Interviewer: The target is a DUF3887 domain-containing protein from Saprospirales: MKALISLGLLFLIASPRAMSQKTPDELIRDFFALYEENKPAEAIDLLYSTNSEEWLEQIQDNINQVKSKFQDLQQIVGTYYGHEKLNDADLGSCFKTIIYLVKYDRQPIRFIFQYYKPQKDWRLYGFSYDDNILDDHEELLKQKLVE

The starting design is a 67-residue minibinder: MSKREVIREAYLILRERGEDDSIPFEVDGKRYVISYNPKSDSALVDEEDNPRTMTFISPAMVDNGYI

Computed backbone of the complex, before any changes:
Amino acid sequence: MKALISLGLLFLIASPRAMSQKTPDELIRDFFALYEENKPAEAIDLLYSTNSEEWLEQIQDNINQVKSKFQDLQQIVGTYYGHEKLNDADLGSCFKTIIYLVKYDRQPIRFIFQYYKPQKDWRLYGFSYDDNILDDHEELLKQKLVE
Amino acid sequence: MSKREVIREAYLILRERGEDDSIPFEVDGKRYVISYNPKSDSALVDEEDNPRTMTFISPAMVDNGYI
């Protein structure tokens, strides 16, 4: 049996920097691609797919609640017209918060993604959205005017 | 108290109880409900009468000080 040859091949596959790892920005791009295909539930599943099977089993009820809320969002704020990355912030090399403005017919919605890299792969750590972008933007401008 | 601090305190109350439970809270004149999942220690925060918001909280976000 050629077990050593098989292990050598697995070692090469197991260590590719190349094609198996995605950055948070690439993962978010894939999320929005599914959303643009009118597949919001699948987009949510993609976000959480970076997590272990054991963890996903534990949070399945929460994921279903998120899907339900997310699928209805367009009925409330209108047709999706695109997105724009607003900012990100790193905490060291293993945690990243990324903020997007998502454009809907009636109003923008802020999407917040948090990713964690305990080893070499990024996992979704937090996901939220809210309608407070204008209040926070006004507060930022007030801070710039005073100091 | 900041919104983050209020949410963190409400979450920790529910996590200490360890039951599938919800509690209301108010911050900055807005009403919320936090709902806890004892299987995962995760929670969902809903602003009452505002379907344009959704916040999912994991235990690691709380333990690492992101909330």

How does it sit?

Designer: The structures and binding effects here all come from computation, not measurement. The binder's fourth strand pairs with a target strand through a backbone hydrogen bond between binder Met54 and target Tyr129. Met54 also rests against target Val66, Lys69 and Phe127, while binder Phe56 meets target Tyr48, Ile59 and Asn62. The binder's third strand faces target Gln65 and Lys69, the following loop reaches target Asp131, and its second helix lies against target Tyr125.

Interviewer: Call the best design so far the incumbent. I claim valine in place of Thr55 makes a better binder. Agree or disagree?

Designer: Disagree; it's predicted to be about equal, so the incumbent stays. Both side chains touch target Ser128 from the fourth strand, suggesting threonine's hydroxyl adds little there.

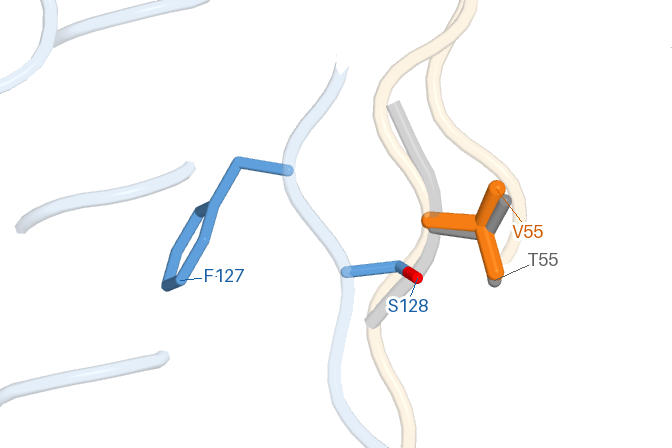
Valine (orange) in place of binder Thr55 (gray), with target Phe127 and Ser128 (blue). Each close-up shows one of several predicted models, with close polar atoms joined by dashes; the text goes by what most predictions agree on, which may be fewer bonds.

Interviewer: Do threonine in place of Met54 and arginine in place of Tyr66 make the association less stable?

Designer: Yes, predicted stability falls, and both are dropped. No reliable pose emerges. Threonine may be too short to fill methionine's site, and arginine may suit target Leu91 and Phe95 less than the loop's tyrosine does, but the effects can't be separated.

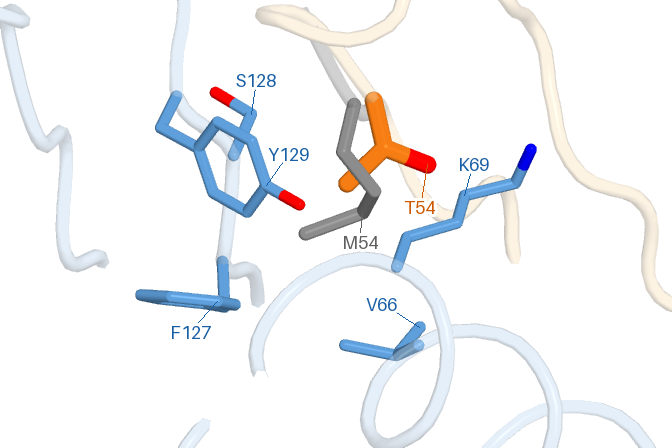
Threonine in place of binder Met54, with target Val66, Lys69, Phe127 and Tyr129.

Interviewer: With asparagine in place of Thr53, glutamate in place of Ala60 and methionine in place of Tyr66, does the binder hold on differently?

Designer: Yes, it's predicted to hold on better. Binder Asn53 still touches target Asp130 and adds a hydrogen bond to target Asp131. Binder Glu60, on the second helix, gains a backbone hydrogen bond to target Tyr125. Methionine keeps target Phe95 and trades target Leu91 for Tyr125. No swap can take sole credit, and all three enter the incumbent.

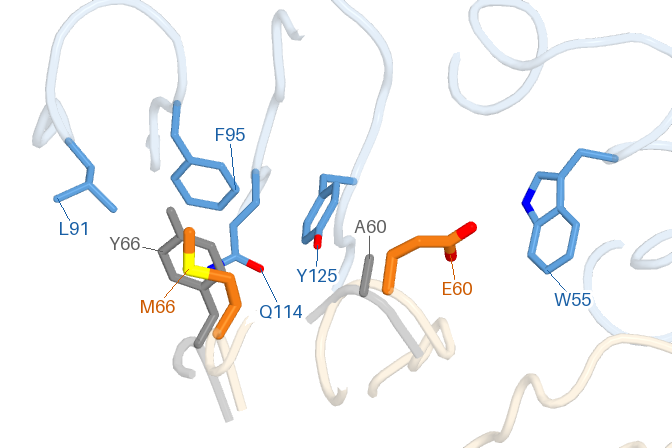
Methionine in place of binder Tyr66 and glutamate in place of Ala60, with target Leu91, Phe95 and Tyr125.

Interviewer: Would a variant with isoleucine in place of Leu44 outcompete that incumbent?

Designer: Yes, the prediction suggests it would, and it takes over. On the third strand, leucine touches only target Gln65, while isoleucine also reaches target Asn62 and Lys69. Branching nearer the backbone seems to fit this target helix better.

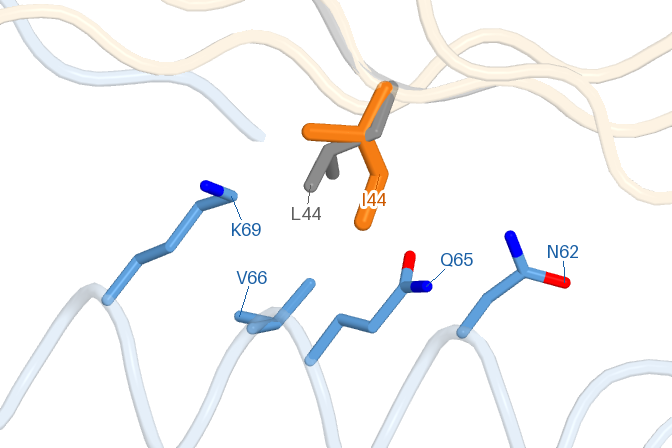
Isoleucine in place of binder Leu44, with target Asn62, Gln65 and Lys69.

Interviewer: Say whether tryptophan in place of Asn50, with tyrosine in place of Phe56, raises binding.

Designer: It doesn't; predicted binding drops sharply, and neither is kept. The pose is uncertain. Tryptophan may sacrifice the loop asparagine's hydrogen bond to target Asp131, and tyrosine's hydroxyl may fit badly near target Tyr48 and Ile59.

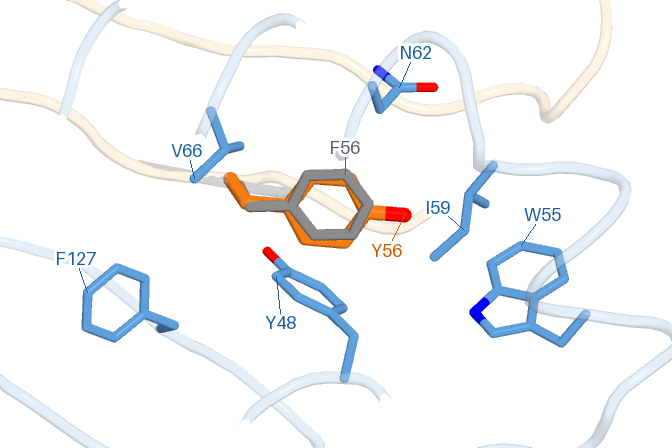
Tyrosine in place of binder Phe56, with target Tyr48, Ile59 and Asn62.

Interviewer: My claim is that leucine in place of Met54, proline in place of Phe56 and tyrosine in place of Met66 make a better binder. Agree?

Designer: Disagree; it's predicted to bind far worse, so the incumbent stands. Without a dependable pose, I can only infer why. Proline tends to distort strands, and leucine may not reproduce the fit of binder Met54 against target Phe127 and Tyr129. The returning tyrosine's share is unknown.

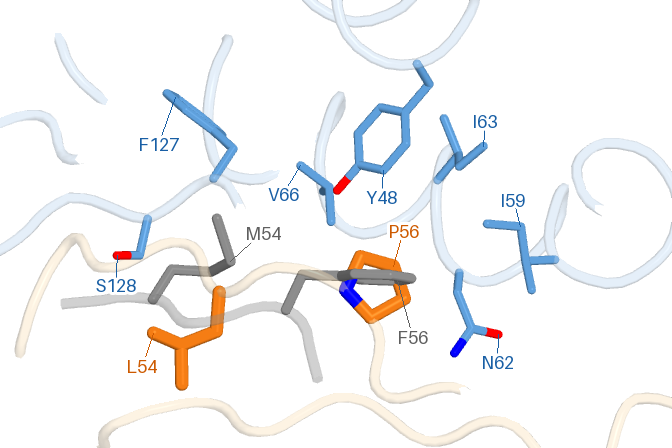
Proline in place of binder Phe56 and leucine in place of Met54, with target Tyr48, Val66 and Phe127.

Interviewer: Do aspartate in place of Asn37 and tyrosine in place of Phe56 destabilize the association?

Designer: Yes, the modelled association is less stable, and both are set aside. On the second strand, aspartate loses the hydrogen bond to target Asn62 and sits near the likewise negative target Asp61. Tyrosine keeps target Tyr48 but loses target Ile59 and Asn62. Repulsion, poorer packing or both could be responsible.

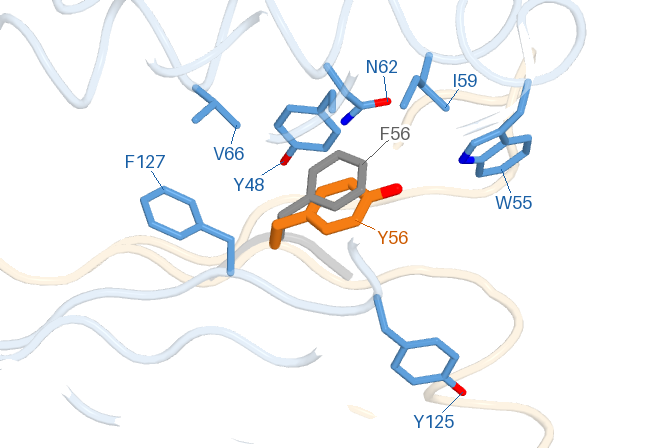
Tyrosine in place of binder Phe56, with target Tyr48, Ile59, Asn62 and Phe127.

Interviewer: Does the hold change with glutamate in place of Asn50 and methionine in place of Phe56?

Designer: Yes, it's expected to loosen, so neither stays. Methionine retains phenylalanine's partners, while glutamate replaces a hydrogen bond to target Asp131 with a like charge beside it. That points toward repulsion, though methionine could also contribute.

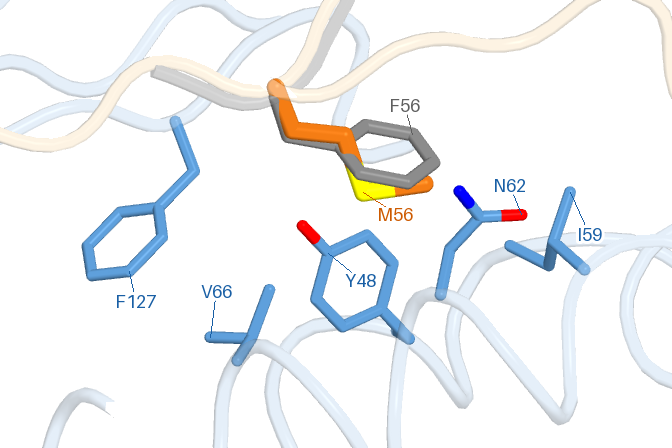
Methionine in place of binder Phe56, with target Tyr48, Ile59 and Asn62.

Interviewer: Would tyrosine in place of Asp46, with threonine in place of Asn53, outcompete the incumbent?

Designer: No, it would plausibly lose, going by the prediction, and isn't adopted. Tyrosine still touches target Lys69 from the third strand but cannot form aspartate's salt bridge. Threonine meets target Asp130 as asparagine does, so the lost charge looks the likelier cause.

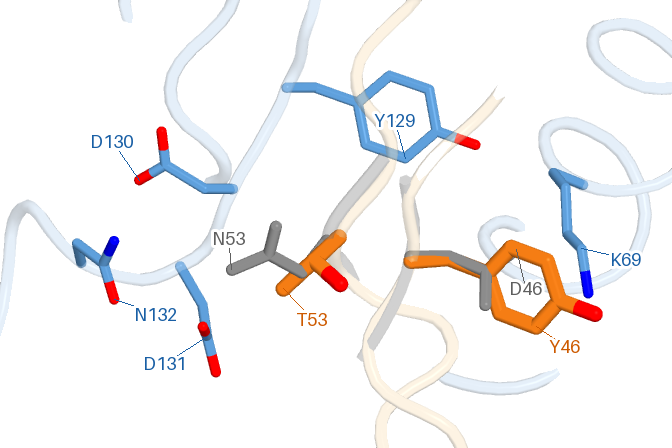
Threonine in place of binder Asn53 and tyrosine in place of Asp46, with target Lys69 and Asp130.

Interviewer: Say whether tryptophan in place of Ser40 and methionine in place of Glu60 raise binding.

Designer: They don't; computed binding is much lower, and both are discarded. No trustworthy pose results. In the incumbent, this small loop serine nestles against target Trp55, Gln58 and Ile59, where tryptophan may not fit. The incumbent's Glu60 also forms a salt bridge with target Arg123, which methionine cannot make.

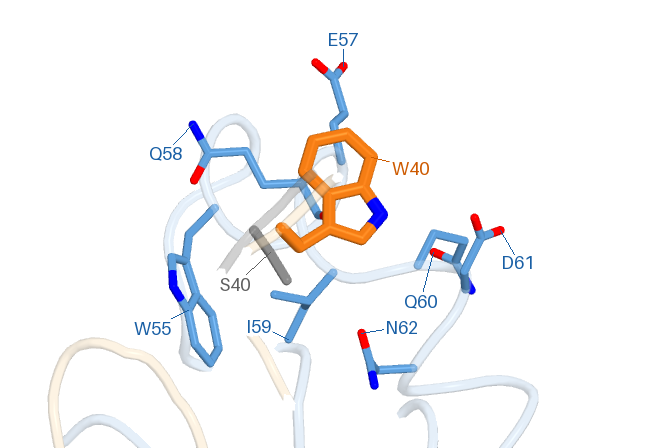
Tryptophan in place of binder Ser40, with target Trp55, Gln58 and Ile59.

Interviewer: I claim lysine in place of Met66 improves the binder. Agree or disagree?

Designer: Disagree; it's predicted to bind worse, so methionine stays. Methionine lies against target Phe95 and Tyr125, whereas lysine only grazes the latter. The bridge from binder Glu60 to target Arg123 also disappears. This aromatic patch appears to prefer a nonpolar partner.

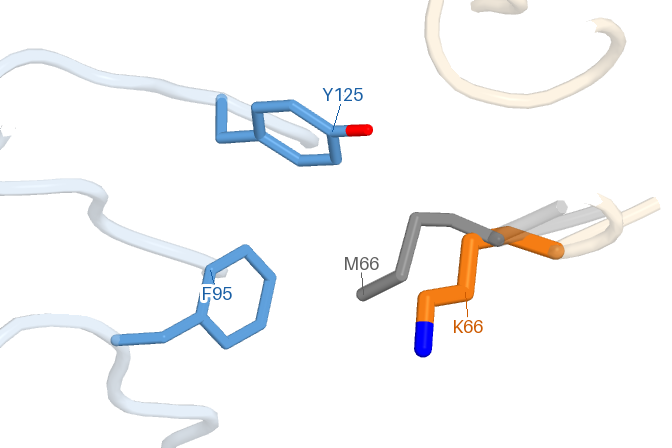
Lysine in place of binder Met66, with target Phe95 and Tyr125.

Interviewer: Do tryptophan in place of Arg52 and aspartate in place of Glu60 make the association less stable?

Designer: Yes, far less stable in the prediction, and neither carries forward. In the loop, tryptophan loses arginine's hydrogen bond to target Gln107, though it gains one to target Asp131 and meets target Ile76 and Val77. Aspartate loses the bridge to target Arg123 and scarcely reaches target Tyr125. It may simply be too short, but neither swap is isolated.

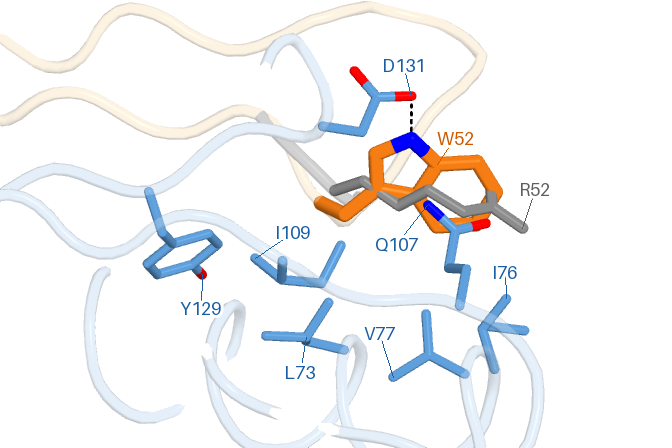
Tryptophan in place of binder Arg52, with target Ile76, Val77, Gln107 and Asp131.

Interviewer: With lysine in place of Phe56, does the binder hold on any differently?

Designer: Yes, its predicted hold is much weaker, so phenylalanine remains. Lysine preserves the backbone hydrogen bond to target Phe127 but loses target Tyr48 and Ile59. Putting a charge in that largely nonpolar site probably costs more than strand pairing can offset.

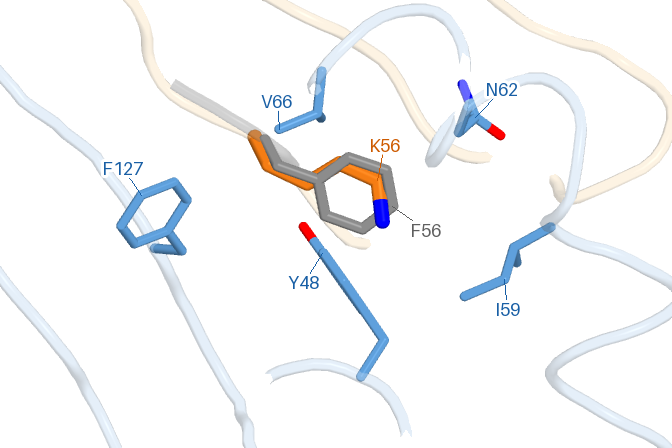
Lysine in place of binder Phe56, with target Tyr48, Ile59 and Phe127.

Interviewer: Would tyrosine in place of Asp46, on its own, outcompete the incumbent?

Designer: No, it's expected to lose, and aspartate stays. The salt bridge to target Lys69 goes again, as do binder Ile44's contact with that lysine and binder Glu60's bridge to target Arg123. So this swap is harmful even alone, plausibly because the lysine favors a negative partner.

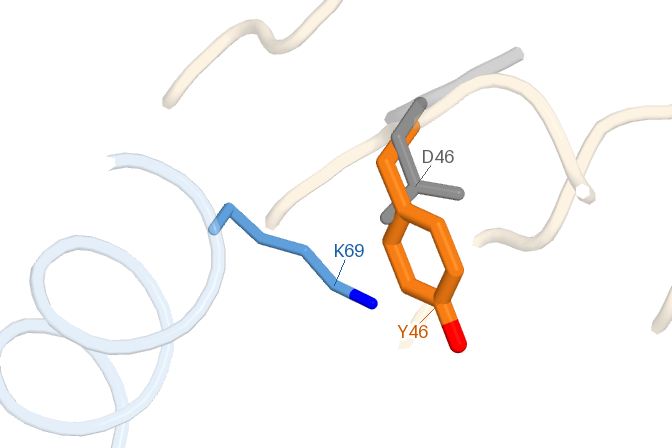
Tyrosine in place of binder Asp46, with target Lys69.

Interviewer: Say whether aspartate in place of Ser35 and serine in place of Thr55 raise binding.

Designer: They do in the prediction, and both join the incumbent. Binder Ser35, on the second strand, has no steady partner, but aspartate hydrogen-bonds to target Gln65. The new serine only brushes target Phe127 and Ser128, and binder Asn37 lets go of target Asn62. The added bond is a plausible explanation, though the swaps come only as a pair.

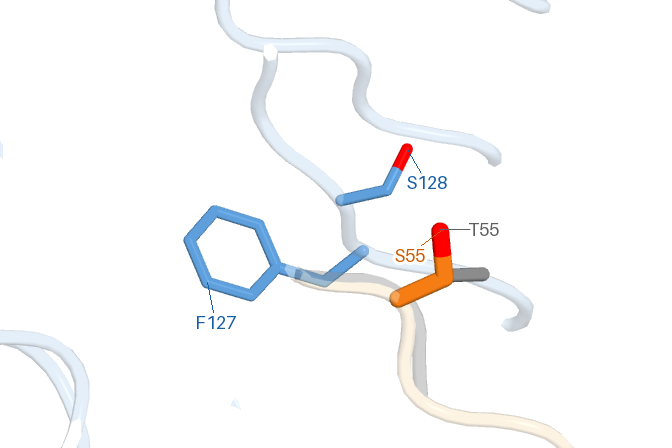
Serine in place of binder Thr55, with target Phe127 and Ser128.

Interviewer: I claim methionine in place of Tyr11 and alanine in place of Ser42 make a better binder. Agree?

Designer: Agree, it's predicted to bind better and becomes the incumbent. Binder position 11, on the first helix, has no steady target contact either way. On the third strand, serine skims target Trp55, Ile59 and Asn62, and alanine skims only the last. The contacts don't explain this gain.

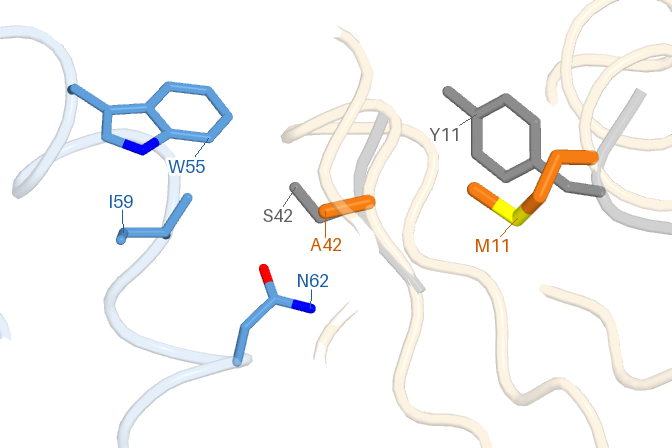
Alanine in place of binder Ser42 and methionine in place of Tyr11, with target Trp55, Ile59 and Asn62.

Interviewer: Does leucine in place of Phe56 make the association less stable?

Designer: No, computed stability is about the same, and the incumbent stays. Leucine keeps target Tyr48 and Asn62, exchanges target Ile59 for Val66, and lacks the backbone bond to target Phe127. Nonpolar packing seems to matter more here than the ring or that bond.

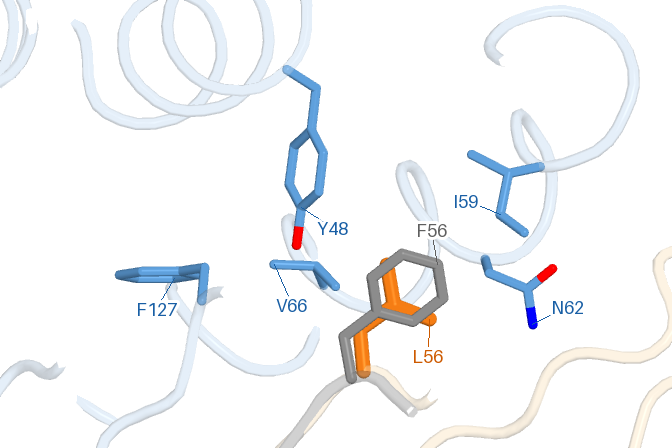
Leucine in place of binder Phe56, with target Tyr48, Asn62 and Val66.

Interviewer: Which design comes out best overall?

Designer: The incumbent carrying Met11, Asp35, Ala42, Ile44, Asn53, Ser55, Glu60 and Met66. It is predicted to bind far better than the start, with a confidently modelled interface.

Its sequence is: MSKREVIREAMLILRERGEDDSIPFEVDGKRYVIDYNPKSDAAIVDEEDNPRNMSFISPEMVDNGMI

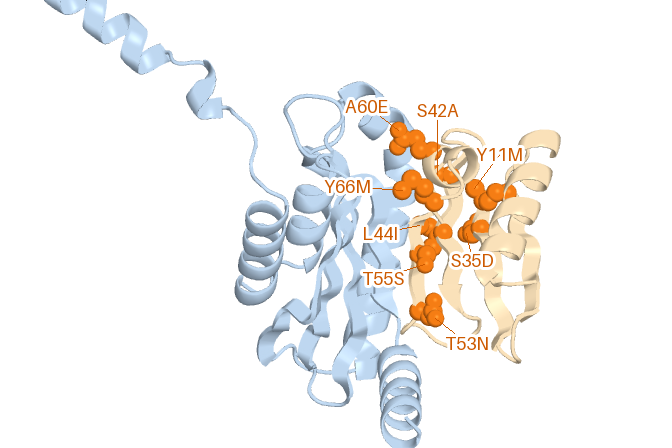
The final complex, with the target pale blue, the binder pale orange and side chains that differ from the start as orange spheres.

Interviewer: So what does this target want from a binder?

Designer: The predictions favor a strand that pairs with the target's own and presents nonpolar side chains: methionine at binder position 54, against target Val66, Phe127 and Tyr129, and phenylalanine or leucine at binder position 56, against target Tyr48. Beyond that strand, they favor binder Ile44 along the target helix and binder Met66 on target Phe95 and Tyr125.

Around this packing, they favor matched polar partners, most clearly binder Asp46 opposite target Lys69. Support comes only from combined swaps for binder Glu60 reaching target Arg123, binder Asp35 bonding to target Gln65, and binder Asn50 and Arg52 beside target Asp131.

They argue against lysine at binder positions 56 and 66, and against tyrosine at 46. With less certainty, they also discourage proline or tyrosine at 56, bulk at 40, a shorter side chain at 60, and negative charges beside target Asp61 or Asp131.